# Nanobody substitutions at the loop and strand surface of a UPAR/Ly6 domain

The surface covered by the binder consisted of an arginine-containing loop, adjoining strands and nearby hydrophobic side chains of a UPAR/Ly6 domain-containing protein from Boreoeutheria. The binder was a nanobody (VHH), which met this surface with all three complementarity-determining regions (CDRs) and part of its framework. However plausible, the structures and binding effects described here were computed, and none was measured.

Target sequence: MSSSVLSPEATSLTCITCHLRTPADHCRRGFGICYAQKYEKCMRLRIYFQNTLQLSYMVCQRFCRNLTYNFNNRTYIHKCCNDNFCNFRT

Starting nanobody sequence: QVQLVESGGGLVQPGGSLRLSCAASGFTFSSYTMNWYRQVPGQGLEWVTSIYTSGTTNYADSVKGRFTVSRDNPKSTVSLQMNSLKPEDTGVYYCMALVLSGDPEHHWGQGTQVTVSS

The predicted pose of the binder on its target:
Amino acid sequence: MSSSVLSPEATSLTCITCHLRTPADHCRRGFGICYAQKYEKCMRLRIYFQNTLQLSYMVCQRFCRNLTYNFNNRTYIHKCCNDNFCNFRT
Amino acid sequence: QVQLVESGGGLVQPGGSLRLSCAASGFTFSSYTMNWYRQVPGQGLEWVTSIYTSGTTNYADSVKGRFTVSRDNPKSTVSLQMNSLKPEDTGVYYCMALVLSGDPEHHWGQGTQVTVSS
């Protein structure tokens, strides 16, 4: 009967972790969850080579920003979101 | 209700072996990916291994070749065979059940202590 004190736990953000995912596979490294700390959001990084998705990376990210940049012939797309488990589905 | 209970931890000398077990109840075990993590002194929580519903396994580089994860769906258990243990493997080992299809859910066990020390 602790419904009146659920606000802090009910607002906790749960994100997926995965430190290495390929398009055809399960998460190959670090599969799990993280609880977003202060200033963190769920983040997914997708890395493309010649318009073909190569890798995905998912973490709780401090000061997360949506960001796209190119480096060494690869495109890096960071997406941030604020719903539980959102970085796995989007 | 949902319960995950780890067992099999203890004190072992370097080079020794231990087998951890995680008994699950209160959910459809065969539908969940099962994971092992460890809390190493002075470090955060570290992913050790996962075993998927398909039976596919993945291991952290630091344990690959020494640890073997397995699951027994009829008995709702996941096990971690740890061989050639090193002092660096010392920590509290947790199992975690995770499903992402449908409504996502996760459940943690309470942990079991593994100490590798001469």
């Amino acid at each position: 009967m602790s419904s009146s004190v659920l606000s802090p736990e009910a607002t906790s953000l749960t994100c997926i972790t995965c430190h290495l995912r390929t398009p055809a596979d399960h998460c190959r490294r670090g599969f799990g969850i993280c609880y977003a700390q202060k200033y963190e959001k769920c983040m997914r990084l997708r890395i493309y080579f010649q318009n073909t998705l190569q890798l995905s990376y998912m973490v709780c990210q401090r000061f997360c920003r949506n960001l796209t940049y190119n480096f060494n012939n690869r495109t890096y797309i960071h997406k941030c979101c604020n719903d539980n488990f959102c970085n796995f589905r989007t | 209700q949902v319960q995950l209970v780890e067992s099999g931890g203890g004190l072992v000398q370097p080079g020794g072996s231990l087998r951890l077990s995680c008994a699950a109840s209160g959910f459809t075990f065969s539908s969940y990916t099962m994971n092992w993590y460890r809390q190493v002194p002075g470090q955060g929580l570290e992913w050790v291994t996962s075993i998927y519903t398909s039976g596919t396994t993945n291991y952290a580089d630091s344990v690959k070749g020494r640890f073997t994860v397995s699951r027994d769906n009829p008995k709702s258990t996941v096990s971690l065979q740890m061989n050639s243990l090193k002092p660096e493997d010392t920590g509290v080992y947790y199992c975690m059940a995770l499903v992402l299809s449908g409504d996502p859910e996760h459940h943690w066990g309470q942990g079991t202590q593994v100490t590798v020390s001469s």

Residues were numbered sequentially along each chain, without an antibody numbering scheme. In the starting model, CDR2 lay against target H26, C27, R28 and F31, and framework residues met R29, G30 and F31. CDR3 and framework W108 covered target F31, G32, I33 and Y35, with CDR3 also reaching I16, F85 and F88. Each trial made one substitution in the working design, the best design up to that point, and was compared with it.

## Trial 1: E105D

E105D, in CDR3, was expected to help binding and was carried forward. The glutamate had no consistent target contact, whereas the aspartate grazed target F85, and binder L98 gained packing against target I16. Shortening the side chain while keeping its charge may have let CDR3 settle more closely.

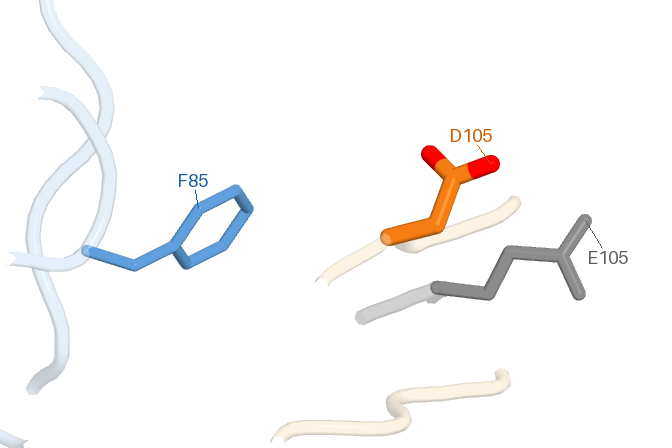
E105D beside target F85, with the old side chain in gray, the new one in orange and the target residue in blue. Throughout, dashed lines are the polar contacts of just the one model drawn; only those that persist from model to model count as bonds in the text.

## Trial 2: Y52L

The CDR2 substitution Y52L was expected to hurt substantially. The tyrosine had rested against target H26 and F31 and hydrogen-bonded to the backbone of C27. The variant could not be placed reliably, perhaps because leucine offers neither a flat ring nor a polar group.

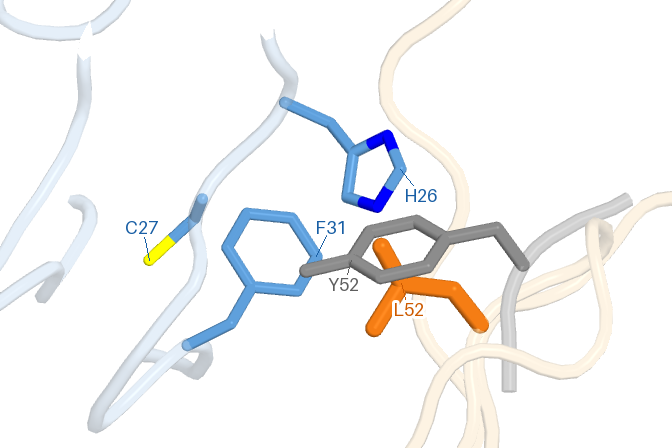
Y52L with target H26, C27 and F31.

## Trial 3: H106A

H106A truncated a CDR3 side chain and was expected to hurt severely. The histidine had contacted target I33 and Y35, forming a hydrogen bond with the latter. No dependable binding mode emerged with alanine, whose methyl group probably could not replace either the packing or the bond.

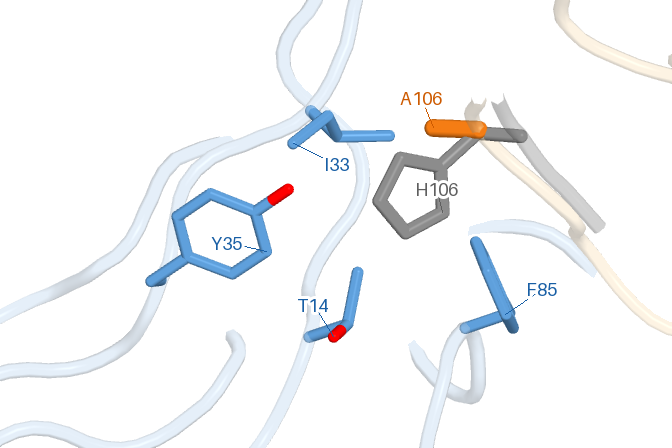
H106A, overlaid on the earlier design's pose, with target T14, I33, Y35 and F85.

## Trial 4: L98F

Enlarging a CDR3 residue through L98F was expected to hurt greatly. The leucine had fitted among target I16, F31, G32 and I33. Phenylalanine left the pose uncertain, suggesting that a rigid ring suited this space poorly despite being hydrophobic.

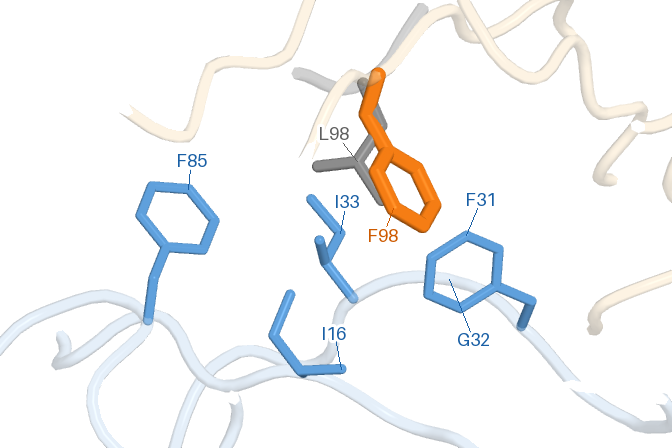
L98F among target I16, F31, G32, I33 and F85.

## Trial 5: T56N

In CDR2, T56N was expected to hurt. Threonine had leaned on target H26, while asparagine made no lasting contact. The branched, methyl-bearing threonine may have offered the histidine ring a better surface than a polar amide did.

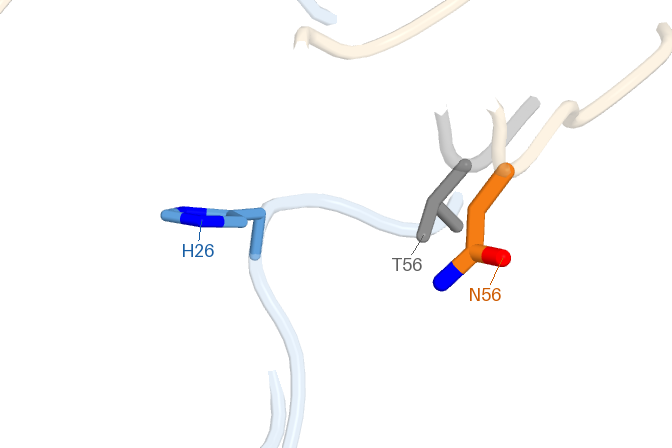
T56N beside target H26.

## Trial 6: Y59R

Y59R, also in CDR2, was expected to hurt markedly. The tyrosine had no stable contact with the target, yet the arginine variant could not be positioned with confidence. The contacts did not explain this result, although the tyrosine may have supported the nanobody's own structure.

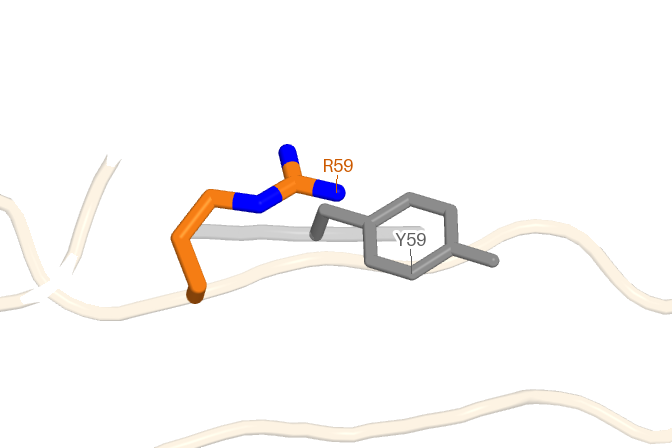
Y59R, with no target residue near enough to be drawn.

## Trial 7: P104M

The CDR3 substitution P104M was expected to hurt by a wide margin. Proline had lain against target F85, and methionine gave no reliable pose. Because proline restricts the backbone, its replacement may have loosened the loop as well as altering that contact.

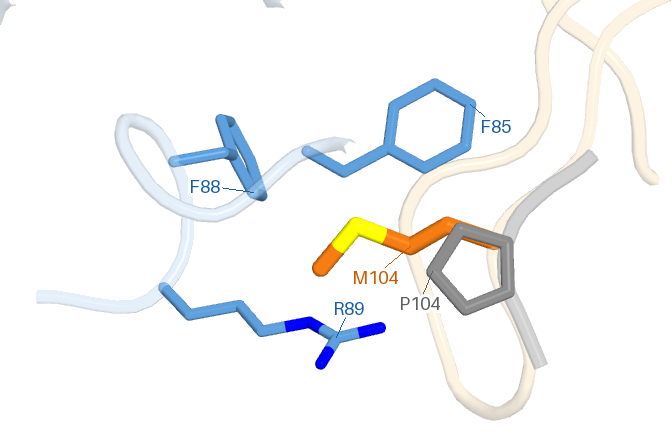
P104M with target F85, F88 and R89.

## Trial 8: H106Q

Placing glutamine in CDR3, as H106Q, was expected to hurt considerably. The histidine's packing on target I33 and Y35 and its bond to Y35 gave way to an uncertain complex. Glutamine can also form hydrogen bonds, so this result and H106A together suggested that the ring's shape or bonding geometry mattered.

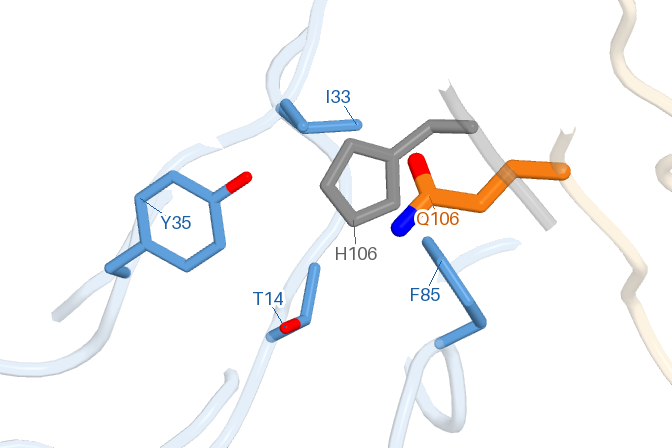
H106Q with target T14, I33, Y35 and F85.

## Trial 9: Y52R

Y52R introduced a positive charge into CDR2 and was expected to hurt severely. Where tyrosine had engaged target H26, C27 and F31, arginine yielded no trustworthy arrangement. A long, flexible cation was probably a poor replacement for a ring beside a loop already carrying target R28 and R29.

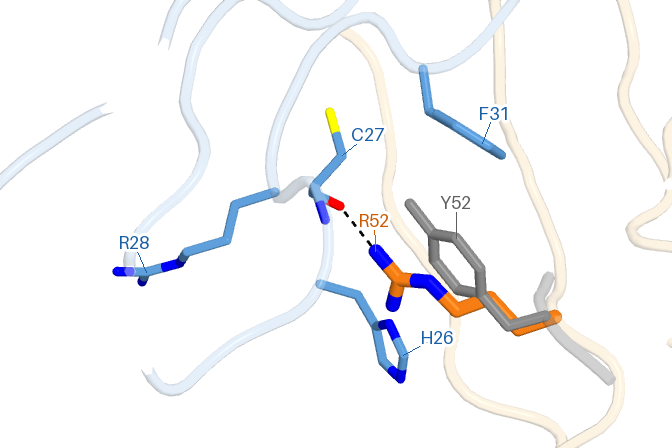
Y52R with target H26, C27, R28 and F31.

## Trial 10: S54D

The CDR2 substitution S54D was expected to help, and it joined E105D in the working design. Serine had only brushed target H26, whereas aspartate formed a hydrogen bond with it. A carboxylate reaches farther than a serine hydroxyl and readily accepts a bond from histidine, which plausibly accounted for the gain.

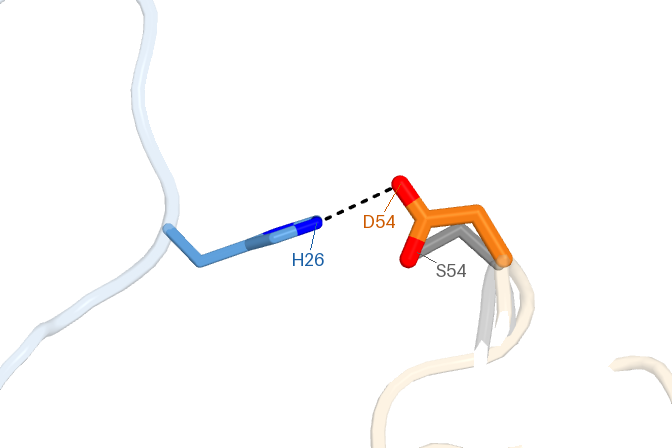
S54D beside target H26.

## Trial 11: Y52N

A small amide in CDR2, Y52N, was expected to hurt substantially. Asparagine still touched target H26 but lost both the packing against F31 and the bond to the C27 backbone. It appeared too short to bridge the loop as tyrosine had.

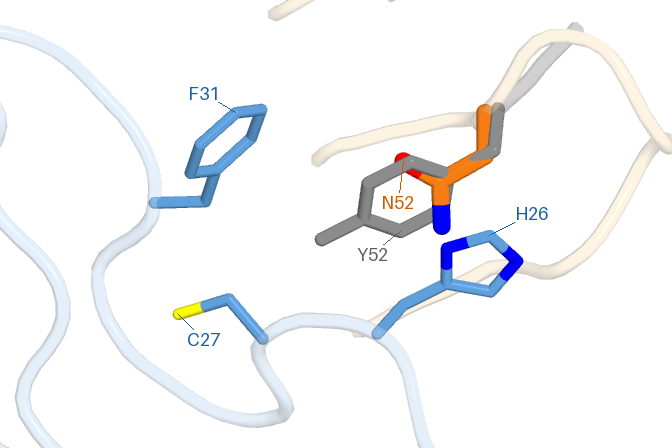
Y52N with target H26, C27 and F31.

## Trial 12: L100F

L100F, in CDR3, was expected to hurt greatly. Leucine had nestled against target I16, F31, F85 and F88. Phenylalanine retained all but F85, and the backbone of binder G102 gained a hydrogen bond to target R89. The larger ring may have shifted the loop, at a cost that the new bond did not offset.

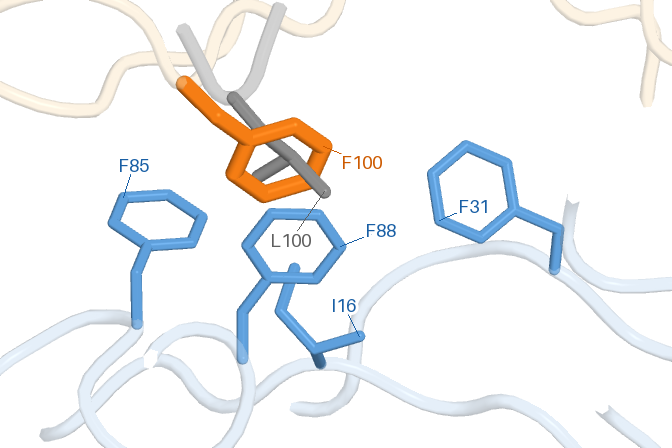
L100F among target I16, F31, F85 and F88.

## Trial 13: L100D

At the same position, L100D was expected to hurt severely. Leucine had occupied the hydrophobic cluster of target I16, F31, F85 and F88, and the aspartate variant had no well-defined pose. Burying a charge among these side chains would probably cost hydration without supplying a polar partner.

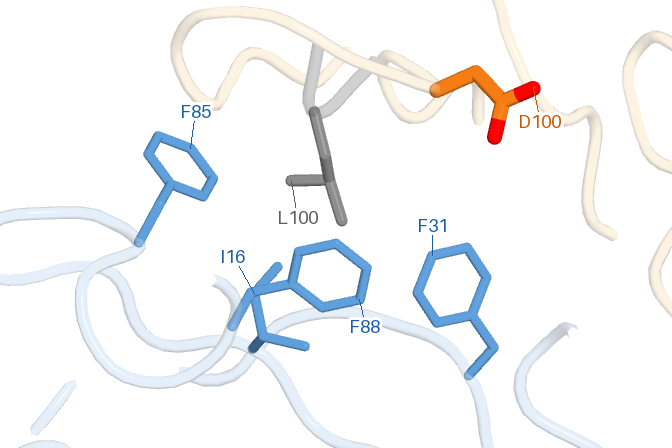
L100D, overlaid on the earlier design's pose, with target I16, F31, F85 and F88.

## Trial 14: D105F

Exchanging a CDR3 acid for an aromatic residue, D105F, was expected to hurt. The light contact with target F85 disappeared, and binder H106 stopped packing against target Y35. The added hydrophobic bulk found no steady partner and may have disturbed the neighboring residues.

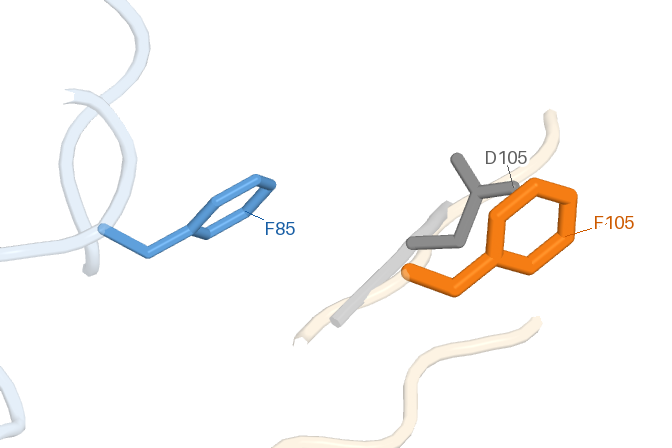
D105F beside target F85.

## Trial 15: Y52M

In CDR2, Y52M was expected to hurt markedly. Methionine preserved the packing against target H26 and F31 but lacked the hydrogen bond to the C27 backbone. Nonpolar contact alone therefore seemed insufficient, pointing to a need for the bond, the aromatic ring or both.

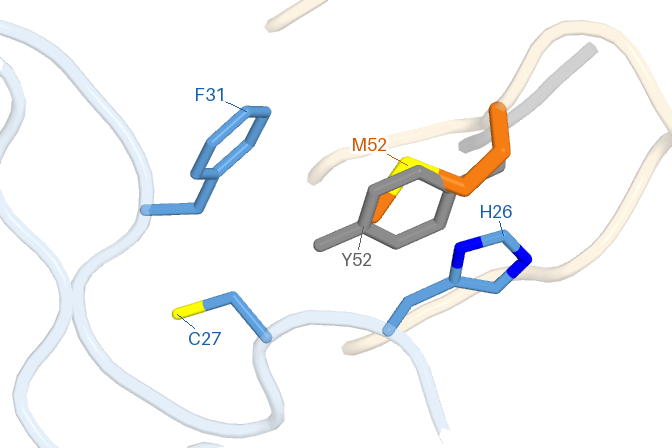
Y52M with target H26, C27 and F31.

## Trial 16: Y52D

Y52D placed an acid at the same site and was expected to hurt considerably. Aspartate hydrogen-bonded to target H26 but gave up the tyrosine's packing and its bond to C27, while binder T56 also lost contact with H26. The kind of bond gained at position 54 apparently could not compensate for these losses.

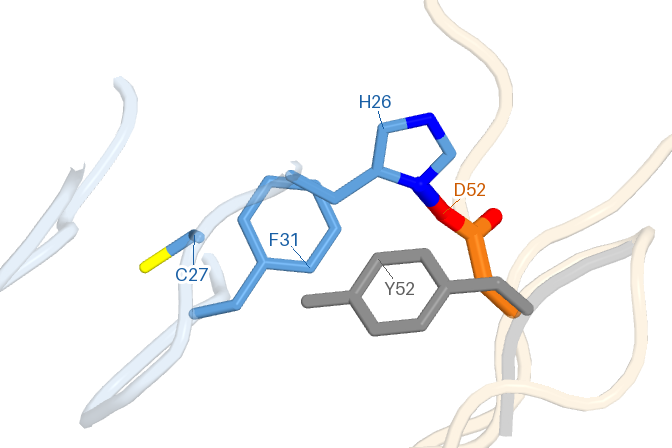
Y52D with target H26, C27 and F31.

## Trial 17: D54T

The CDR2 substitution D54T was expected to hurt. Both residues hydrogen-bonded to target H26, so the contacts did not account for the difference. Since aspartate outperformed both serine and threonine, its charge or reach may have mattered.

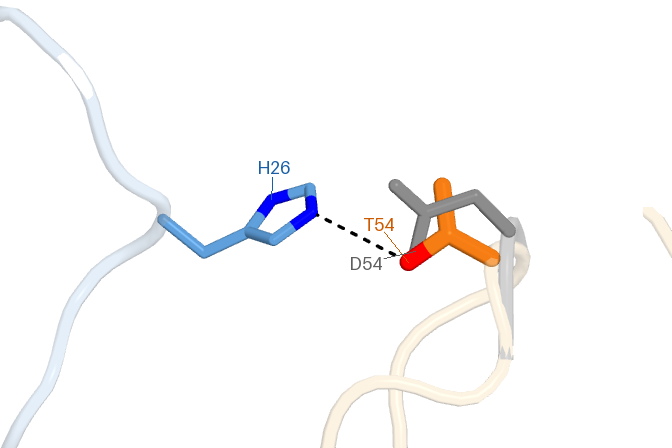
D54T beside target H26.

## Trial 18: L98A

Trimming a CDR3 side chain through L98A was expected to hurt greatly. Leucine had contacted target I16, F31, G32 and I33, and with alanine the binder's placement became unreliable. Taken with L98F, this suggested a closely fitted site that alanine underfilled and phenylalanine crowded.

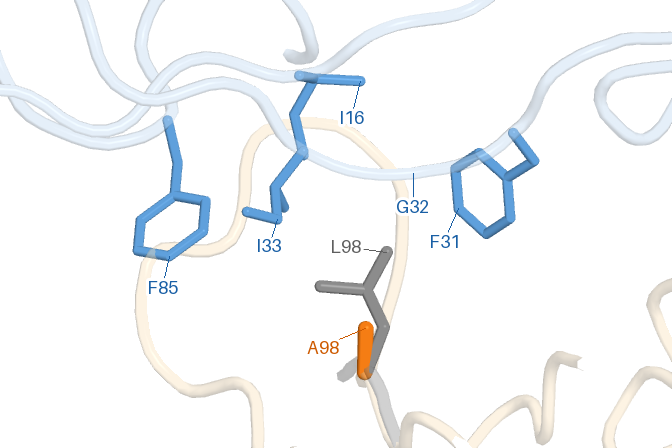
L98A, overlaid on the earlier design's pose, with target I16, F31, G32, I33 and F85.

## Trial 19: N58H

N58H, in CDR2, was expected to help and was retained. Histidine kept the packing against target R28 but lost the asparagine's bond to the C27 backbone, while binder D54 gained packing against target H26. The ring may have offered arginine a broader surface, or CDR2 may have seated better, outweighing the lost bond.

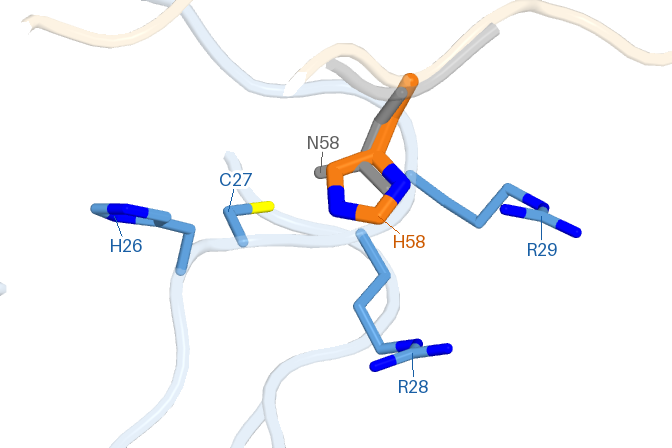
N58H with target H26, C27, R28 and R29.

## The combined design: S54D+N58H+E105D

The best design overall carried S54D+N58H+E105D. Together, these substitutions were expected to help greatly relative to the starting nanobody, and the interface was predicted with confidence.

Final nanobody sequence: QVQLVESGGGLVQPGGSLRLSCAASGFTFSSYTMNWYRQVPGQGLEWVTSIYTDGTTHYADSVKGRFTVSRDNPKSTVSLQMNSLKPEDTGVYYCMALVLSGDPDHHWGQGTQVTVSS

In this model, binder M96 reached target I33 as well as G32. Binder L100 no longer packed against target F85, and H106 kept its bond to Y35 without packing on it. Loss of those same contacts was therefore unlikely to be the whole explanation for L100F and D105F.

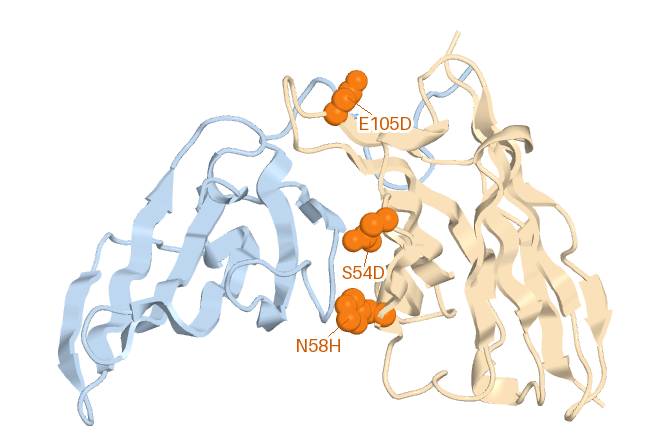
The whole final complex, with the target in pale blue, the binder in pale orange and side chains that differ from the start as orange spheres.

## What this target wants from a binder

Against the target's hydrophobic patch, the predictions favored medium-sized aliphatic side chains: binder L98 over I16, F31, G32 and I33, and L100 over I16, F31 and F88. They also favored binder P104 beside F85, and H106 resting on I33 while bonding to Y35.

Along the target loop, the models preferred tyrosine at binder position 52, where it joined packing on H26 and F31 to a bond with the C27 backbone. Around it they favored an acid at 54 and threonine at 56, both facing H26, and histidine at 58 against R28. Binder T33, Y37, W47, M96 and W108, and the salt bridge from D61 to target R29, also contributed contacts but were not varied.

The predictions argued against replacing binder Y52, P104 or H106, resizing L98, or putting a ring or an acid at 100. They also disfavored arginine at 59 and phenylalanine at 105, despite little direct contact there. Overall, they favored preserving the central packing and refining polar residues at its edge, including a short acid at 105.